# Designing a nanobody against a Salibacter cold shock domain-containing protein

Target, a cold shock domain-containing protein from Salibacter: MIGKCKKIDRESGIGYIENENGFIYGFDLDDPSNKSIKTNDTVEFDPVQIAYTNDKMATEIKVIDVES

Starting nanobody binder, numbered sequentially along the chain: EVQLVESGGGVVQPGGSLRLSCAASGSSFIIPFAAWYRQAPGKQRELVALIFKGGNSISADSVKGRFTISRVNAKDTVYLQMNSLRPEDTALYYCYMYVRIGSTRTEYWGQGTLVTVSS

In silico complex, binder last:
């Protein structure tokens, strides 16, 4: 899935990715694999629906170049 | 195959504390996040707390300040420290792990450990 990092909340340690449909996916800022992710980066990720909630998470996040 | 082994449930007085443990058995897997859920009789299962591999966590509003989720990645073990327990915390508590083995992603659930808070 493709989305854009919309928010980095350093106080909670949680980042947020928005996909093209407006859905929000959380990710862990302190995971070493996520340290390079910045606000407005375009990312590819595996979406996960958190069971028994309305919350979603992003895993396996890769920053991608979107050049025309 | 991964198996989750839960322990630490029991009967405790209001205001008491318990620590739940959940260990994953198996080899060659990664746990991007894990959680504790609970289900009281006649109610839907609900998320209590979730912890990421990097250590950040989220908790249900009903348990914030009282329950702390933690993990030890080297042991593939997740803990729930429950303090200031109330009768409404009485439930069957389930360990949950989202597990990656190579390219495969699978959800695993424990069988549940009972917590009873009685006055």
């Amino acid at each position: 899935m493709i989305g854009k990092c919309k928010k980095i909340d350093r106080e909670s340690g949680i980042g947020y990715i928005e996909n093209e449909n407006g859905f929000i996916y959380g990710f862990d800022l302190d995971d070493p694999s996520n340290k390079s992710i910045k606000t407005n980066d375009t990312v590819e990720f595996d979406p996960v629906q958190i069971a028994y909630t309305n919350d979603k998470m992003a895993t396996e996040i890769k920053v991608i170049d979107v050049e025309s | 195959e991964v198996q989750l082994v839960e322990s630490g449930g029991g009967v405790v007085q209001p205001g008491g504390s318990l620590r739940l443990s959940c260990a994953a058995s198996g080899s060659s897997f990664i746990i991007p996040f894990a959680a504790w859920y609970r289900q009281a009789p006649g109610k839907q299962r609900e998320l209590v707390a979730l912890i990421f591999k990097g250590g950040n966590s989220i908790s249900a509003d009903s348990v914030k300040g009282r329950f702390t989720i933690s993990r030890v990645n080297a042991k593939d073990t997740v803990y729930l420290q429950m303090n200031s327990l109330r009768p409404e915390d009485t439930a069957l508590y389930y360990c949950y792990m989202y597990v990656r083995i190579g390219s495969t992603r699978t959800e695993y659930w424990g069988q549940g450990t009972l917590v009873t808070v009685s006055s």

All structures and binding effects described here are computed predictions, and none has been measured.

## Design 1

Problem: The binder's Arg100, in the CDR3 loop, rests against target Glu60 and forms a salt bridge with it. Does changing arginine 100 to tryptophan affect predicted binding?

Solution: It doesn't appear to, so the starting sequence remains the working design. Trp100 lies against target Thr59 and Glu60, while binder Arg105 takes up a salt bridge to Glu60. The ring's packing and the neighbor's charge may together make up for the arginine.

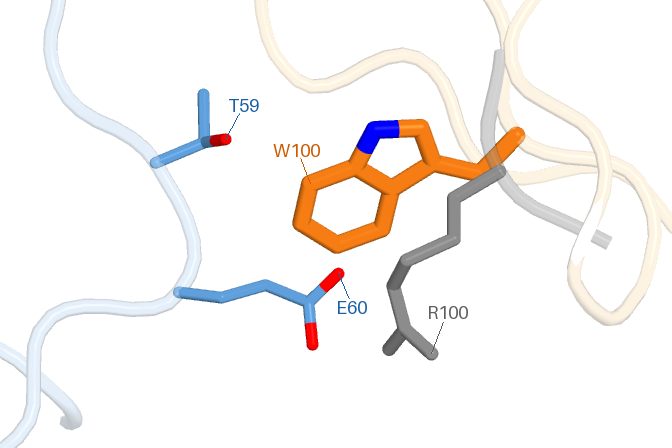
Arginine 100 to tryptophan near target Thr59 and Glu60, with the old side chain gray, the new one orange and target residues blue. Only one of the repeated predictions is pictured each time, with dashes for its possible hydrogen bonds; only those that persist from model to model count as bonds in the text.

## Design 2

Problem: Binder Phe33, in CDR1, touches target Val48 and Ile50. After changing phenylalanine 33 to isoleucine, does predicted binding go down?

Solution: No, it goes up, and Ile33 enters the working design. It keeps Val48 and trades Ile50 for target Met57 and Thr59. Binder Pro32 now meets target Thr59, Phe52 meets target Phe27, and the Gly55 backbone hydrogen-bonds to target Asp28. Removing the bulky ring probably lets CDR1 and CDR2 settle more snugly.

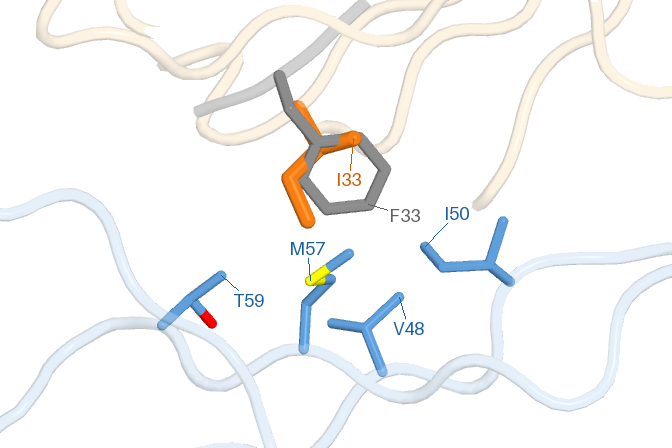
Phenylalanine 33 to isoleucine, with target Val48, Ile50, Met57 and Thr59.

## Design 3

Problem: Binder Ile33 sits against target Val48, Met57 and Thr59. Is predicted binding weaker or stronger with isoleucine 33 to valine?

Solution: Much weaker, so Ile33 stays. Valine, one carbon shorter, only grazes target Thr59. Given the phenylalanine result, this patch seems to need a close fit in size and shape as well as hydrophobicity.

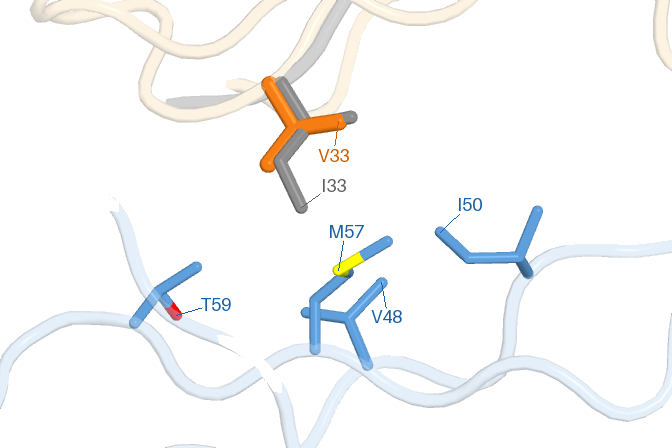
Isoleucine 33 to valine, with target Val48, Ile50, Met57 and Thr59.

## Design 4

Problem: Binder Phe52, in CDR2, lies against target Ile14, Phe27, Asp28 and Met57. Does changing glutamine into this position, phenylalanine 52 to glutamine, affect predicted binding?

Solution: It seems to: binding weakens greatly, and Phe52 stays. The model cannot place this design reliably, so its contacts are unknown. A flexible polar amide is plausibly a poor substitute for a ring on this largely hydrophobic surface.

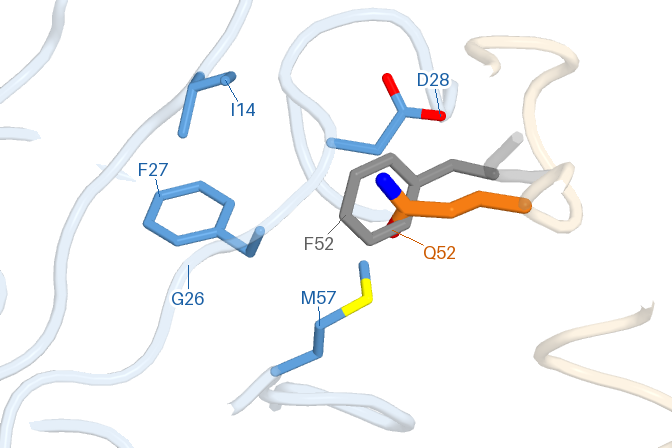
Phenylalanine 52 to glutamine, with target Ile14, Phe27, Asp28 and Met57.

## Design 5

Problem: Binder Asn56, in CDR2, touches target Gly13 and Asp28, and hydrogen-bonds to the Gly13 backbone, Asp28 and Asp30. After changing asparagine 56 to threonine, does predicted binding fall?

Solution: No, it rises, and Thr56 joins the working design. Threonine gives up the bond to Gly13 but still touches it and still bonds to the aspartates. Both Thr56 and binder Ile58 now reach target Ile14. A hydroxyl paired with a methyl group likely suits this border between acidic and hydrophobic surface.

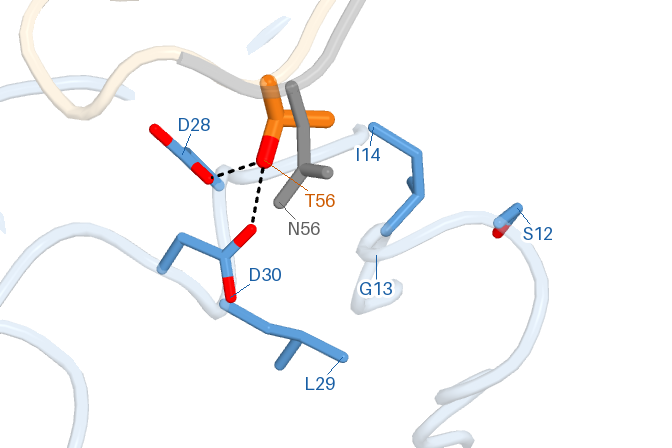
Asparagine 56 to threonine, with target Gly13, Ile14, Asp28 and Asp30.

## Design 6

Problem: Binder Arg105, in CDR3, leans on target Asp46 and forms a salt bridge with it. Is predicted binding weaker or stronger with arginine 105 to histidine?

Solution: Weaker, so Arg105 stays. His105 makes no lasting contact with the target. Being shorter and mostly uncharged at neutral pH, it probably lacks both the reach and the charge to hold the aspartate.

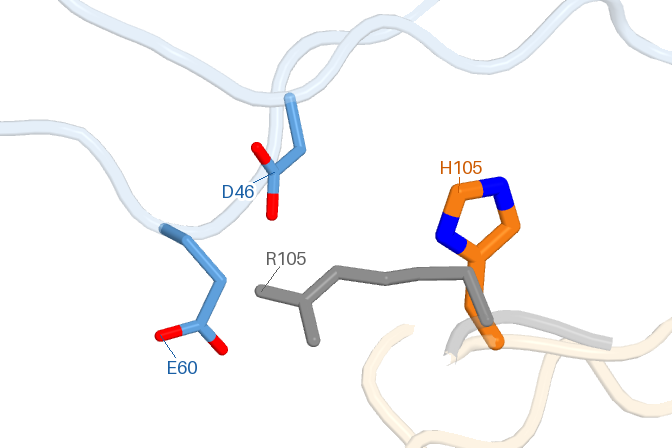
Arginine 105 to histidine, with target Asp46 and Glu60.

## Design 7

Problem: Binder Gly54, in CDR2, hydrogen-bonds to target Asp28 through its backbone. Does changing glycine 54 to valine affect predicted binding?

Solution: It seems to: binding weakens sharply, and Gly54 stays. Val54 touches target Asp31, but the backbone bonds from binder positions 54 and 55 to Asp28 disappear, as does binder Ile58's contact with target Ile14. Glycine allows backbone angles that valine resists, so the replacement probably distorts the loop.

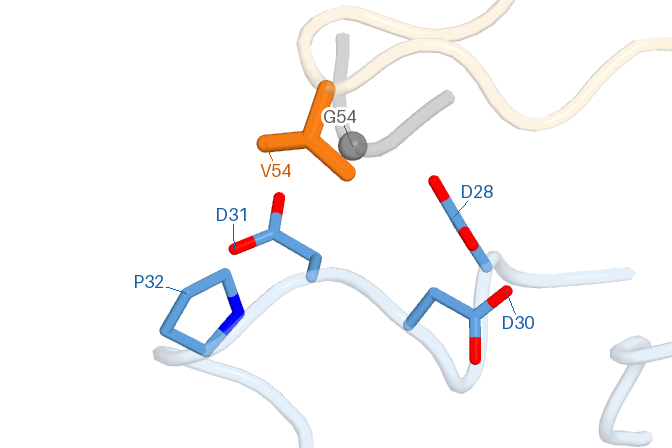
Glycine 54 to valine, with target Asp28, Asp30 and Asp31.

## Design 8

Problem: In the current model, binder Phe52 rests on target Phe27, Asp28 and Met57. After changing phenylalanine 52 to valine, does predicted binding go down?

Solution: Yes, a long way, and Phe52 is kept. Val52 touches only Asp28, and binder Ile58 loses target Ile14. Valine is hydrophobic but apparently too small to span the surface that the ring covers.

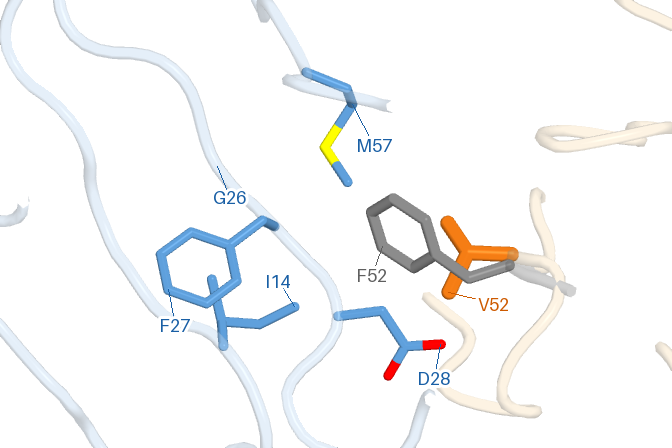
Phenylalanine 52 to valine, with target Ile14, Phe27, Asp28 and Met57.

## Design 9

Problem: Binder Leu50, in CDR2, packs against the target's Ile50. Is predicted binding weaker or stronger with leucine 50 to isoleucine?

Solution: Much weaker, so Leu50 stays. The direct contact survives and cannot explain the drop. However, binder Phe52 loses target Phe27, and the Gly55 backbone loses its bond to target Asp28. Branching nearer the backbone may nudge the rest of CDR2 out of place.

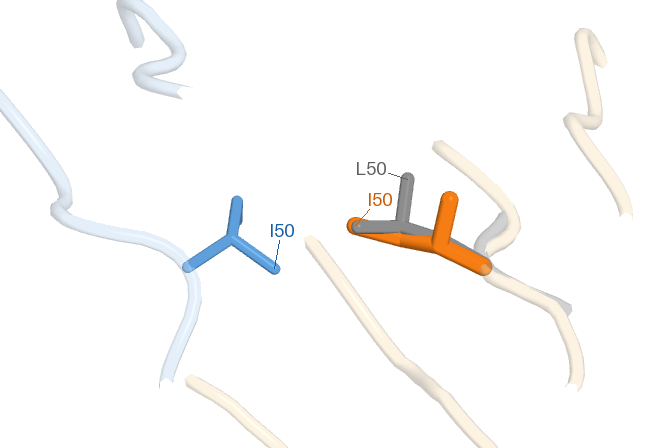
Leucine 50 to isoleucine in the binder, with the target's Ile50.

## Design 10

Problem: Binder Tyr98, in CDR3, touches target Val48. Does changing tyrosine 98 to valine affect predicted binding?

Solution: It doesn't appear to, and the working design keeps Tyr98. Val98 still touches Val48. Binder Ile33 gains target Ile50, Tyr96 gains target Ala51, and Arg100 forms a salt bridge with target Asp46. These adjustments may offset the loss of the ring.

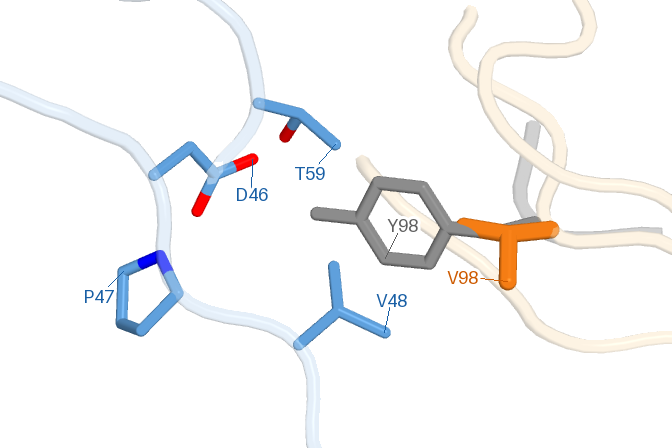
Tyrosine 98 to valine, with target Asp46 and Val48.

## Design 11

Problem: Binder Pro32, in CDR1, touches target Thr59. After changing proline 32 to leucine, does predicted binding fall?

Solution: No, it improves, and Leu32 joins the working design. Leucine covers target Thr59 and Glu60. Although binder Ile33 loses target Val48, Tyr98 now touches and hydrogen-bonds to target Asp46, and Arg105 adds a salt bridge to Glu60. Leucine's longer reach may seat CDR1 so that CDR3 engages these acids better.

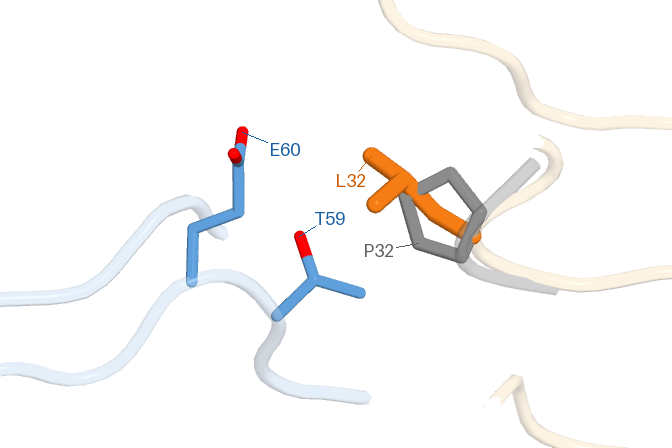
Proline 32 to leucine, with target Thr59 and Glu60.

## Design 12

Problem: Binder Arg100 still rests on target Glu60 and forms a salt bridge with it. Is predicted binding weaker or stronger with arginine 100 to glycine?

Solution: Far weaker, so Arg100 stays. Gly100 has no persistent target contact, binder Leu32 loses Glu60, and Tyr98 lets go of target Asp46. Since tryptophan was tolerated earlier, a large side chain supporting its neighbors may matter more here than charge alone.

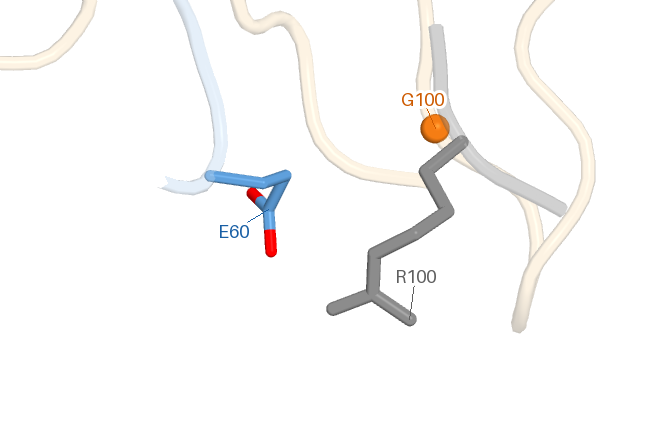
Arginine 100 to glycine, with target Glu60.

## Design 13

Problem: Binder Leu32 lies against target Thr59 and Glu60. Does changing leucine 32 to arginine affect predicted binding?

Solution: It seems to: binding weakens, and Leu32 stays. Arg32 touches Glu60 and forms a salt bridge with it, but leaves Thr59. Binder Ile33 regains target Val48, while Tyr98 stops packing against target Asp46. With binder Arg100 and Arg105 already paired with Glu60, another positive charge probably adds too little to repay the lost packing.

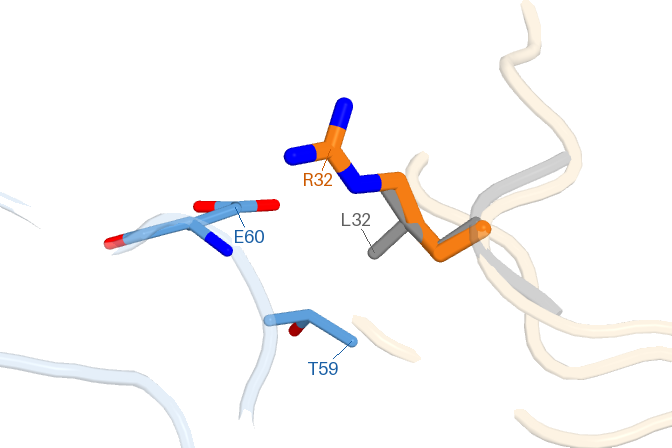
Leucine 32 to arginine, with target Thr59 and Glu60.

## Design 14

Problem: Binder Arg105 now touches target Asp46 and Glu60 and forms salt bridges with them. After changing arginine 105 to lysine, does predicted binding go down?

Solution: Yes, it does, so Arg105 stays. Lysine keeps the salt bridges but no longer packs against Glu60. Binder Leu32 also loses Glu60, and Tyr98 loses target Asp46. Arginine's broad, flat tip seems to organize this cluster in a way that charge alone cannot.

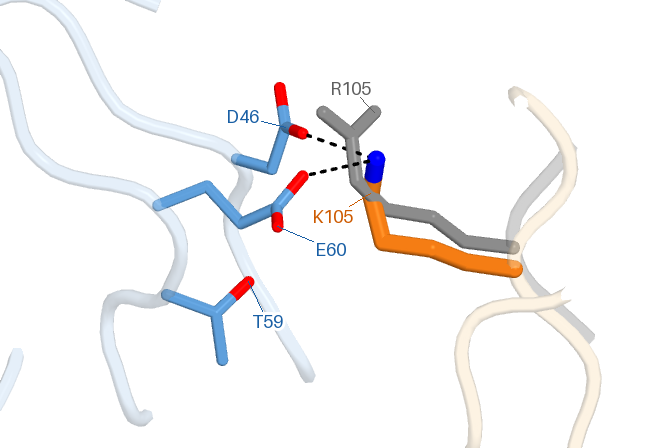
Arginine 105 to lysine, with target Asp46, Thr59 and Glu60.

## Design 15

Problem: Binder Phe52 packs against target Ile14, Phe27, Asp28 and Met57. Is predicted binding weaker or stronger with phenylalanine 52 to tyrosine?

Solution: Much weaker, so Phe52 stays. Tyrosine keeps those contacts and hydrogen-bonds to the backbone of target Gly26, while binder Ile33 gains target Val48 and Leu50 gains target Met57. But binder Leu32 loses target Thr59, Tyr98 stops packing against target Asp46, and Arg105 loses its salt bridge to target Glu60. Making room for the hydroxyl may shift the binder at the other loops' expense.

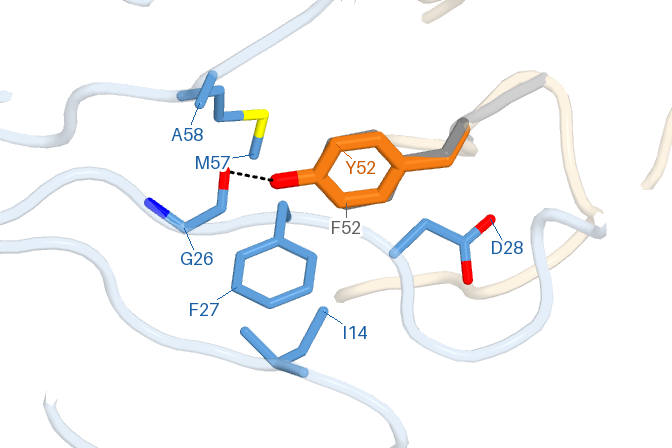
Phenylalanine 52 to tyrosine, with target Ile14, Gly26, Phe27, Asp28 and Met57.

## Design 16

Problem: Binder Leu32 covers target Thr59 and Glu60. Does changing leucine 32 to tyrosine affect predicted binding?

Solution: It seems to: binding weakens greatly, and Leu32 stays. Tyr32 keeps these contacts and hydrogen-bonds to Glu60, but binder Ile33 loses Thr59 and Tyr98 loses target Asp46. The larger, rigid ring probably crowds its neighbors, costing more than the new bond provides.

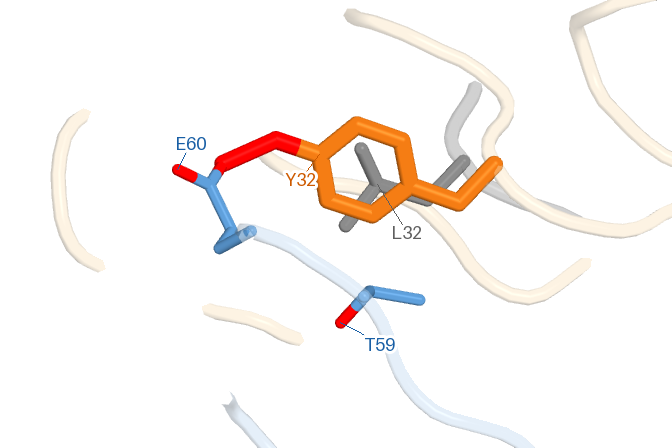
Leucine 32 to tyrosine, with target Thr59 and Glu60.

## Design 17

Problem: Binder Thr56 touches target Gly13 and Ile14 and hydrogen-bonds to target Asp28 and Asp30. After changing threonine 56 to glycine, does predicted binding fall?

Solution: Yes, steeply, so Thr56 stays. Gly56 offers only a backbone bond to Asp28, though binder Ile33 regains target Val48. Losing the packing and the bond to Asp30 likely explains the drop, perhaps along with a looser loop.

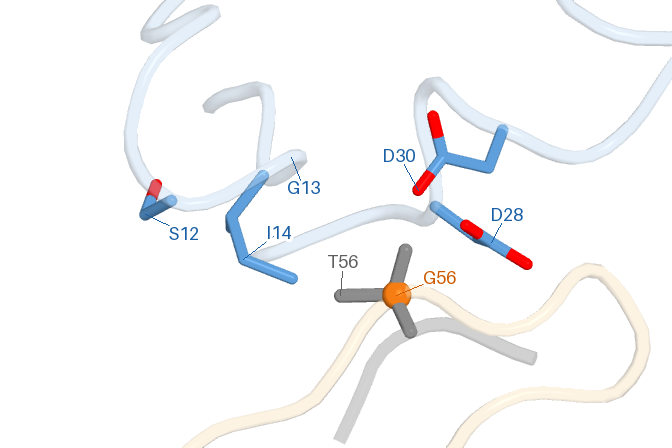
Threonine 56 to glycine, with target Gly13, Ile14, Asp28 and Asp30.

## Design 18

Problem: Binder Tyr98 touches target Asp46 and Val48 and hydrogen-bonds to Asp46. Is predicted binding weaker or stronger with tyrosine 98 to phenylalanine?

Solution: Much weaker, so Tyr98 stays. Without the hydroxyl, the ring touches only Val48, and binder Arg105 loses its salt bridge to target Glu60. The hydroxyl appears to anchor this polar network. Valine was tolerated before Leu32 arrived and the bond to Asp46 formed, so the hydroxyl's value probably depends on its surroundings.

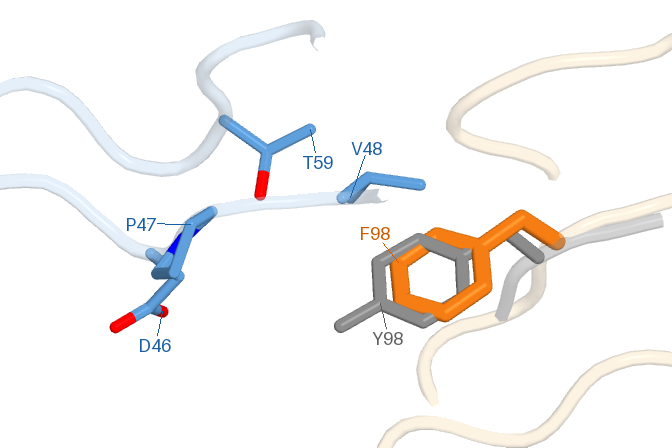
Tyrosine 98 to phenylalanine, with target Asp46 and Val48.

## The overall best design

Design 11 is the best, carrying proline 32 to leucine, phenylalanine 33 to isoleucine and asparagine 56 to threonine. It is predicted to bind far better than the start, with a confidently modelled interface.

Final sequence: EVQLVESGGGVVQPGGSLRLSCAASGSSFIILIAAWYRQAPGKQRELVALIFKGGTSISADSVKGRFTISRVNAKDTVYLQMNSLRPEDTALYYCYMYVRIGSTRTEYWGQGTLVTVSS

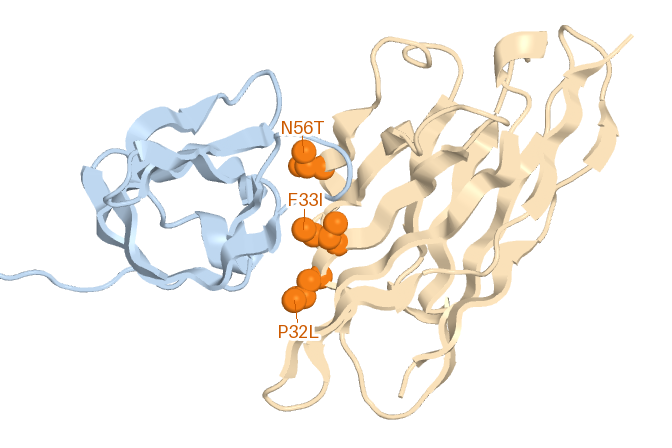
The whole final complex, with the target pale blue, the binder pale orange and side chains that differ from the start as orange spheres.

## What this target wants from a binder

The predictions favor closely fitted hydrophobic side chains: binder Leu32 on target Thr59 and Glu60, Ile33 on target Met57 and Thr59, Leu50 on target Ile50, and Phe52 on target Ile14, Phe27 and Met57.

Around target Asp28 and Asp30, they favor the backbones of binder Gly54 and Gly55 and a small hydrogen-bonding side chain, Thr56, that also reaches target Ile14. At target Asp46 and Glu60, they favor binder Tyr98 with its hydroxyl, arginine at 105 and a large residue such as arginine at 100. Binder framework residues Tyr37, Gln44, Arg45, Leu47 and Trp109 hold the target's loop from Ala51 to Thr53, and binder Lys53 pairs with target Asp31, though none of these was varied.

The predictions argue against shrinking binder positions 33 or 52, adding a ring at 32, placing valine at 54, or stripping the side chain from 56 or 100. Even conservative replacements at 50, 52, 98 and 105 can be costly, and an extra hydrogen bond or salt bridge is not favored when it comes at the expense of neighboring contacts.